# Fitting a helical minibinder to a helix-turn-helix protein

The target is a helix-turn-helix type 11 domain-containing protein from an unclassified Sporosarcina, possibly a single domain of it: MTHYLTKHARFTNQIELHAAVHEHIDMHWRAINKTDRTVLELLHSCSVDYLAAHISHQEMQKKLKMSNSTVRRTLRKLEKLRIIQRIPFVKPELSGLGANIYVILPVAV

The starting design is a 69-residue minibinder: DKEKKREEIELIIKLMAKFSKKLKEMLKERYEAGGAGAKEEMEDIAAHYGSYFATLEKMLKKLEEKLEQ

Here is the predicted structure of the unmutated complex.
Amino acid sequence: MTHYLTKHARFTNQIELHAAVHEHIDMHWRAINKTDRTVLELLHSCSVDYLAAHISHQEMQKKLKMSNSTVRRTLRKLEKLRIIQRIPFVKPELSGLGANIYVILPVAV
Amino acid sequence: DKEKKREEIELIIKLMAKFSKKLKEMLKERYEAGGAGAKEEMEDIAAHYGSYFATLEKMLKKLEEKLEQ
């Protein structure tokens, strides 16, 4: 029953996750643009089942119709703002080729 | 269980109220700052909150359906 992403969850339910995403956007309204919000909303949608996302940059590019450089730059920005955390060490059998784990953080972490 | 779902419904209602108030504050703030592009930025703010409320409404409907069961 325990999915491998569940150990990274920072929320107890989807409602708290959704509220946190909105609050991050509110707090950083002047600093983040529509592209940033679009990437964050994709990560949010990928996080609804296990409260953490496992997705490759290639998948993000395809789903959002964005360049690799745009995806990388945006993710770095969201990390710097403490909106998300990248999990850099995933067991190879769980990660898939080129995929990363991203966790949306509680506000004021 | 049904009590947990009722608690989640109450949370959604509280969040809708909280963020409705925040929307009014953000629109007022942007209106008072003025300048070129204020109307377009206020529309962007409103659209963002509209999308957020729509998601909360979908969650609420799902929870209410599960309670009927």

The site is mostly helical, running through the target's Ile15, His18, Ala19, His22, Glu23, Asp26 and Trp29, with Arg37 nearby. Two binder helices lie against it. Every structure and binding outcome here comes from prediction, with nothing measured. Each candidate is compared with the template, the best design so far.

## Helix 1 near the target's Ile15 and Asp26

What happens when the binder's Glu8 changes to Gln?

Predicted binding is essentially unchanged, and the template stays. Both side chains rest against the target's Ile15, suggesting that this contact does not need a negative charge.

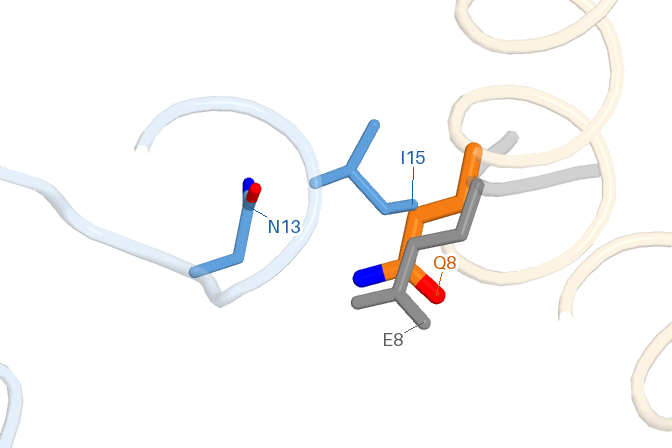
Glu8 to Gln beside the target's Asn13 and Ile15, with the old side chain gray, the new one orange and target residues blue. Throughout, dashed lines are the polar contacts of just the one model drawn; some don't hold up in repeat predictions, and the text doesn't count them.

How does the binder fare with Ile12 to Met and Lys22 to Arg together?

The modelled interaction holds about level, so neither mutation is kept. Met12 takes over the packing on the target's Ile15. Arg22 forms a salt bridge with the target's Asp26, which Lys22 only grazes, yet the pair brings no net gain.

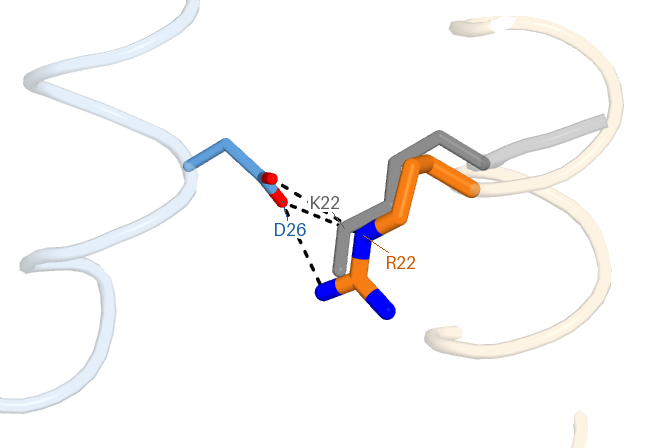
Lys22 to Arg beside the target's Asp26.

## Helix 2 along the target's His22 and Trp29

What does His48 to Leu do in the binder?

It leaves predicted binding about the same and is not adopted. Leucine still meets the target's Ile25 and Trp29 but loses histidine's packing and hydrogen bond with His22. Other contacts shift, perhaps compensating: the binder's Tyr49 moves its hydrogen bond from the target's Asp26 to His22, and the binder's Asp44 leaves Trp29 and trades Arg37 for the target's Lys34.

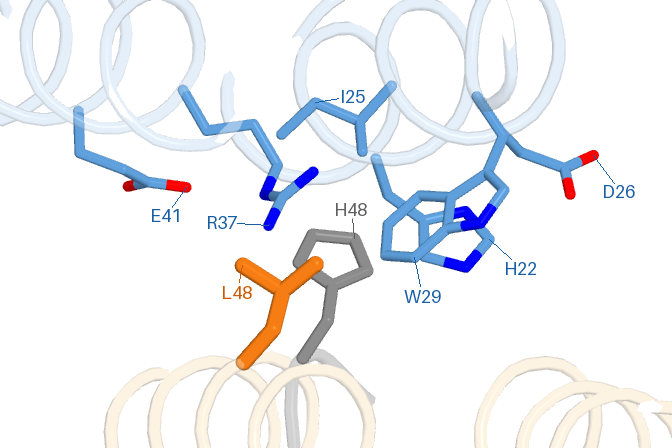
His48 to Leu among the target's His22, Ile25, Trp29 and Arg37.

And if the binder's His48 becomes Asn?

Again the modelled interaction hardly moves, and His48 stays. The smaller asparagine retains only the contact with the target's Trp29, so histidine's other contacts appear dispensable.

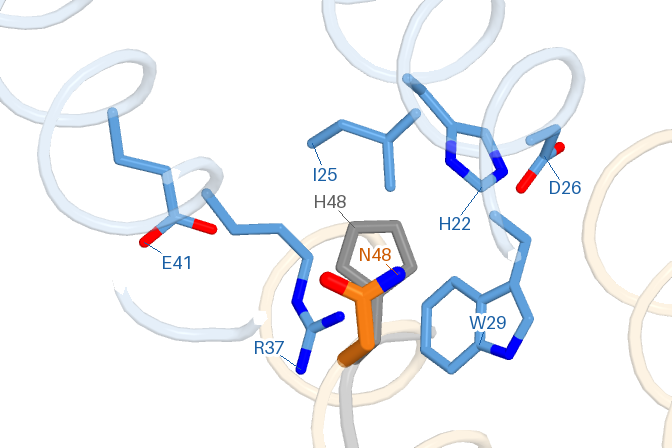
His48 to Asn near the target's His22, Ile25 and Trp29.

What follows from Ile45 to Asp in the binder?

Predicted binding is weaker, and the candidate is dropped. Ile45 lies against the target's Trp29, whereas the mutant cannot be placed reliably on the target. A short, charged side chain is probably a poor substitute for hydrocarbon against that indole ring.

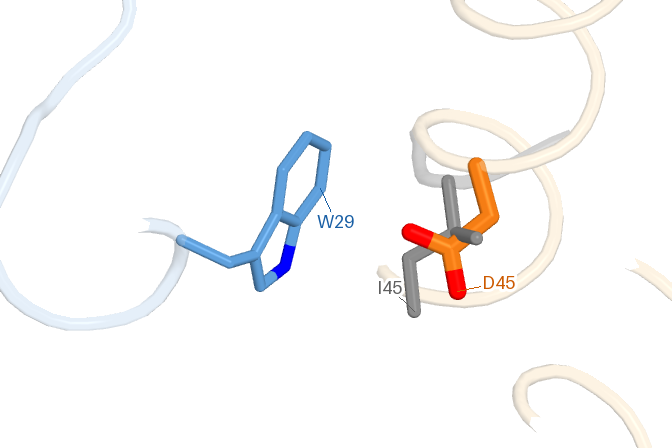
Ile45 to Asp beside the target's Trp29.

## Both helices around the middle of the site

What is the effect of pairing the binder mutations Lys22 to Glu and Asp44 to Gly?

The modelled interaction gets weaker, so the template stands. The binding arrangement becomes uncertain, leaving no new contacts to read. Glu22 might repel the target's Asp26, while Gly44 gives up a side chain that touches Trp29 and pairs with Arg37. Either mutation could be responsible.

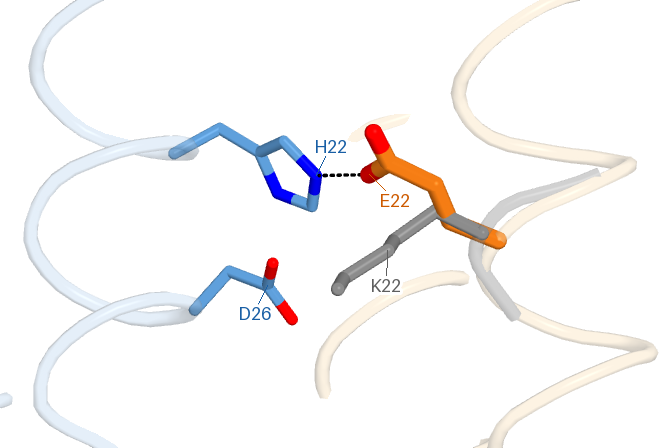
Lys22 to Glu near the target's His22 and Asp26.

How do Phe19 to Met and Lys22 to Leu work together in binder helix 1?

Together they make predicted binding weaker and are set aside. Met19 still packs against the target's His22, Leu22 only brushes His22 and Asp26, and the binder's His48 loses its hydrogen bond to His22. Removing an aromatic ring or a positive charge may matter, but this candidate cannot separate the two.

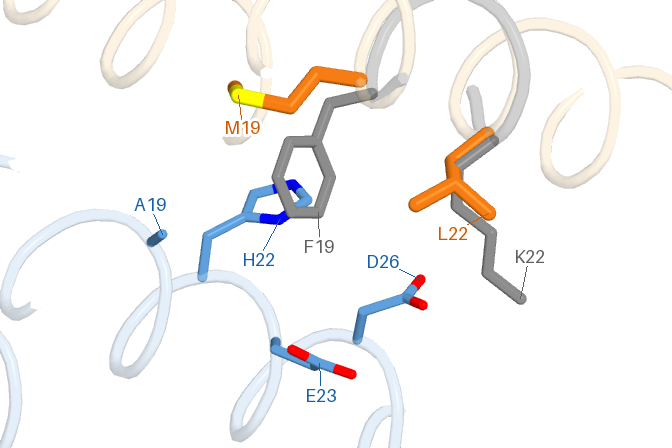
Phe19 to Met and Lys22 to Leu facing the target's Ala19, His22, Glu23 and Asp26.

What happens when Tyr52 changes to Phe in binder helix 2?

Predicted binding is much stronger, and this candidate becomes the template. Both rings sit against the target's His18, Ala19 and His22, and a backbone hydrogen bond to His18 persists, so the contacts do not explain the gain. One possibility is that tyrosine's hydroxyl is costly to bury here.

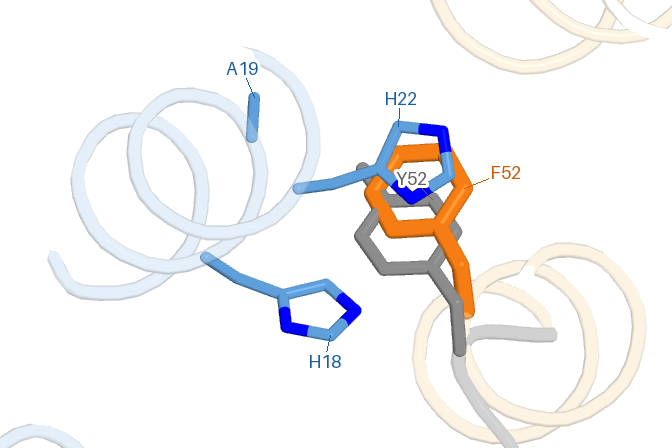
Tyr52 to Phe against the target's His18, Ala19 and His22.

With Phe52 in place, what does the binder's Phe19 to Leu do?

The modelled interaction gets much weaker, so Phe19 stays. In this template its ring touches both His22 and Glu23 of the target, while leucine reaches only His22. A broad, flat side chain seems to fit best, which also agrees with the earlier Met19 candidate.

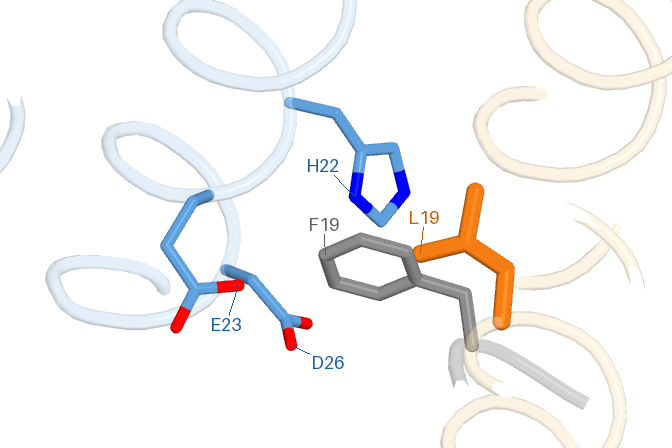
Phe19 to Leu near the target's His22, Glu23 and Asp26.

How does the binder respond to Leu15 to Tyr combined with Lys22 to Tyr?

Predicted binding is weaker, and neither is retained. Tyr15 touches the target's Ile15 as well as Ala19, Tyr22 hydrogen-bonds to Glu23, and the binder's Leu11 gains contact with the target's Glu16. These additions do not account for the decline, though crowding or the lost positive charge might.

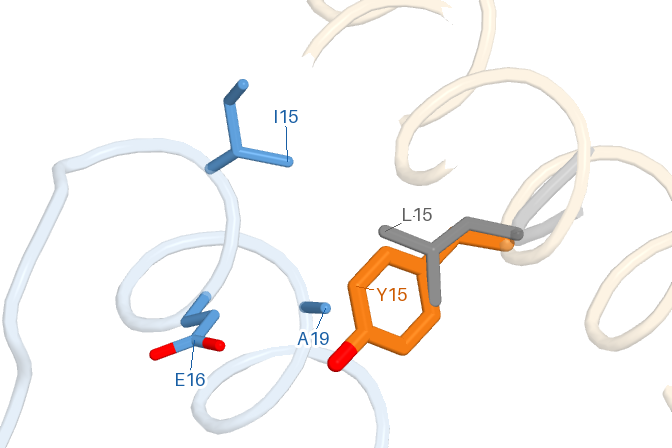
Leu15 to Tyr near the target's Ile15, Glu16 and Ala19.

## Around the target's Asp26 and Trp29

What comes of Ile45 to Pro in the binder?

The modelled interaction becomes far weaker, and the template is unchanged. No dependable bound arrangement emerges. Proline lacks the backbone NH that a helix uses for hydrogen bonding, so it may distort helix 2 as well as disturbing isoleucine's fit against the target's Trp29.

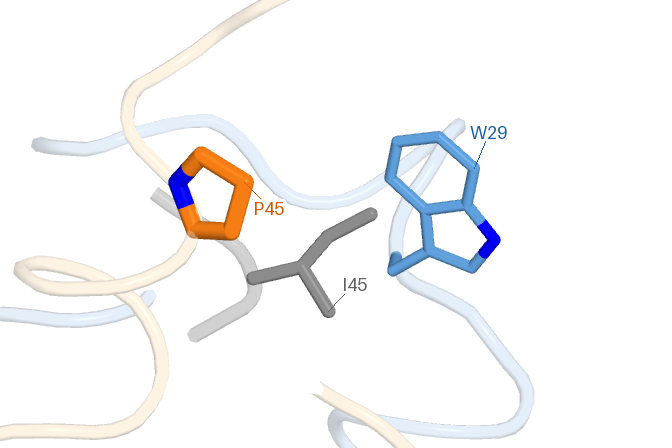
Ile45 to Pro beside the target's Trp29.

What about Met26 to Arg in binder helix 1?

Predicted binding is stronger, making this the new template. Methionine packs on the target's Asp26 and Trp29, whereas arginine forms a salt bridge with Asp26, probably a better match for that acidic side chain. The binder's His48 also gains a hydrogen bond to the backbone of the target's His22, although the binder's Asp44 loses its salt bridge with Arg37.

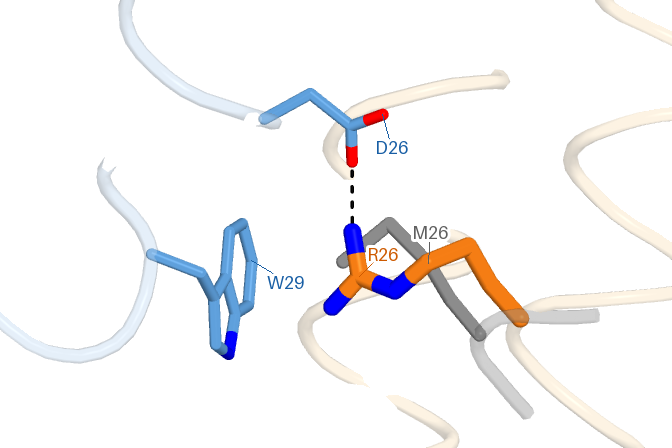
Met26 to Arg beside the target's Asp26 and Trp29.

How does the binder's His48 to Tyr compare with this template?

The modelled interaction gets weaker, so histidine remains. Tyrosine preserves the hydrogen bonds to the target's His22 and the packing on His22, Ile25 and Trp29, and it also reaches Arg37. No lost contact explains the result; the larger ring may simply fit less comfortably.

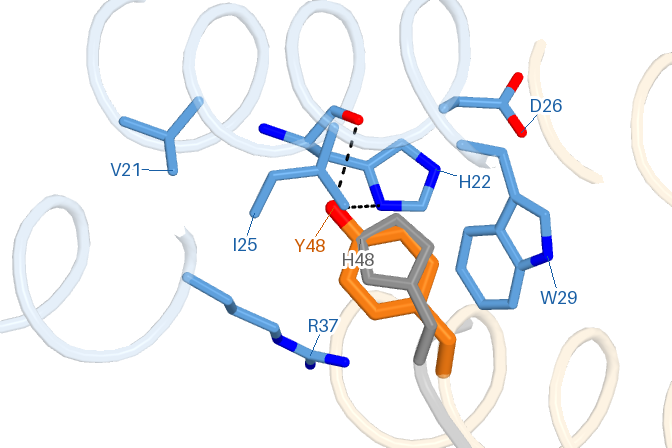
His48 to Tyr among the target's His22, Ile25, Trp29 and Arg37.

What do Asp44 to Glu and Thr55 to Gly do together in binder helix 2?

Predicted binding is stronger, and both mutations enter the template. Glu44 lies against the target's Trp29 as aspartate does, while Gly55 has only a glancing contact with His18, where threonine packs. Glutamate's greater reach and helix preference could help, as could extra room beside His18, but neither mutation is tested alone.

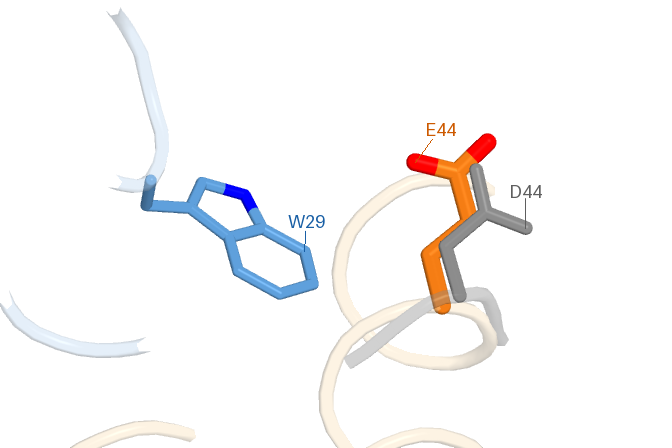
Asp44 to Glu beside the target's Trp29.

## Around the target's His22 and Glu23

What happens if the binder's His48 now becomes Ser?

Predicted binding stays much the same, and the template is retained. Serine touches only the target's Trp29, giving up hydrogen bonds to His22 and Arg37 and packing on His22 and Ile25. Taken with leucine, asparagine and tyrosine, this suggests that avoiding bulk matters more here than making contacts.

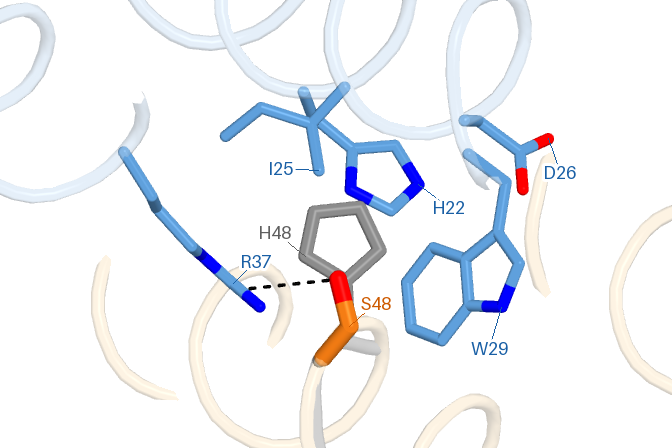
His48 to Ser near the target's His22, Ile25, Trp29 and Arg37.

What is the result of Lys18 to Met in the binder?

There is no appreciable change in the modelled interaction, and Lys18 stays. Its starting salt bridge with the target's Glu23 has already faded to a marginal contact in this template. Methionine makes no consistent contact, so there is apparently little to lose.

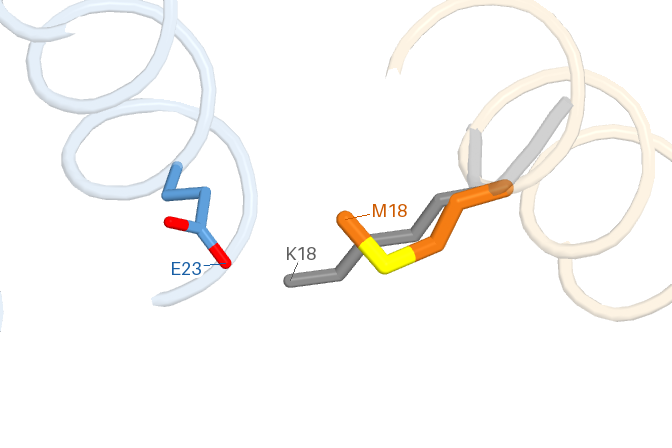
Lys18 to Met near the target's Glu23.

How does the binder fare with Glu7 to Ala and Tyr49 to Phe?

Predicted binding is about equal, so neither is carried forward. Position 7 makes no lasting target contact in either form. Phe49 keeps the packing on the target's His22 and Asp26 but loses the hydrogen bond to Asp26, suggesting that the ring matters more than the hydroxyl.

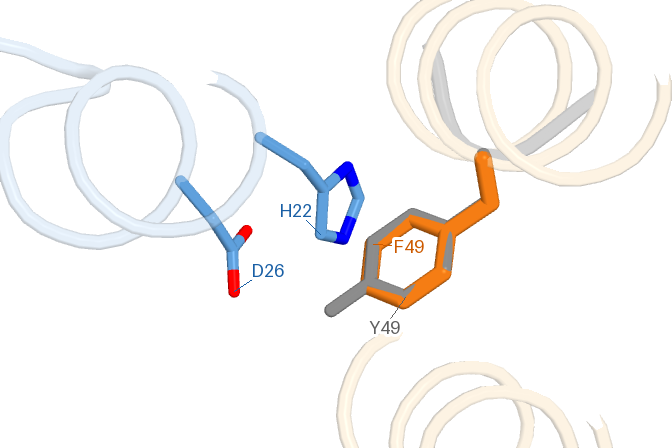
Tyr49 to Phe beside the target's His22 and Asp26.

## The whole interface

The best design carries Met26 to Arg, Asp44 to Glu, Tyr52 to Phe and Thr55 to Gly. Its predicted binding is much stronger than the starting design's, and its interface is modelled with confidence.

Its sequence is: DKEKKREEIELIIKLMAKFSKKLKERLKERYEAGGAGAKEEMEEIAAHYGSFFAGLEKMLKKLEEKLEQ

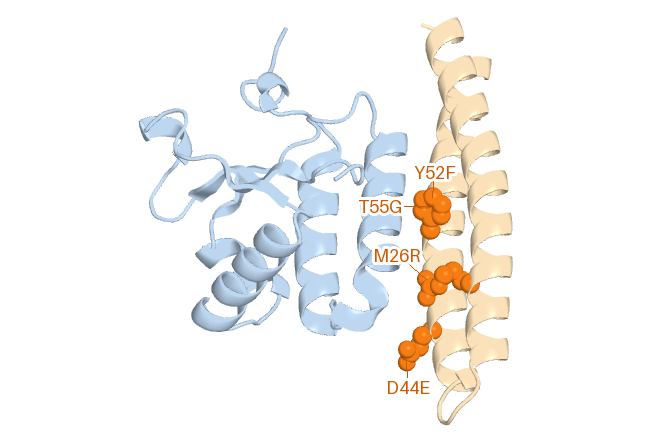
The final complex, with the target pale blue, the binder pale orange and side chains that differ from the start as orange spheres.

The predictions favor an aromatic core around the target's His22: binder Phe19, Phe52 in preference to tyrosine, and a ring at 49, where tyrosine and phenylalanine both appear acceptable. They also favor arginine at binder position 26 opposite the target's Asp26, and hydrophobic Ile45 against Trp29. Glu44 and Gly55 are supported only as a pair. At the other end, the binder's Leu11, Ile12, Leu15, Leu56 and Met59 cover the target's Ile15, His18 and Ala19, though none is tested alone.

Binder positions 8 and 18 tolerate the neutral replacements tried, and 48 accepts histidine, leucine, asparagine or serine. The predictions argue against aspartate or proline at 45, leucine at 19 and tyrosine at 48. Keeping position 22 positive looks prudent, since every candidate that removes its charge has weaker predicted binding, although each also carries another mutation.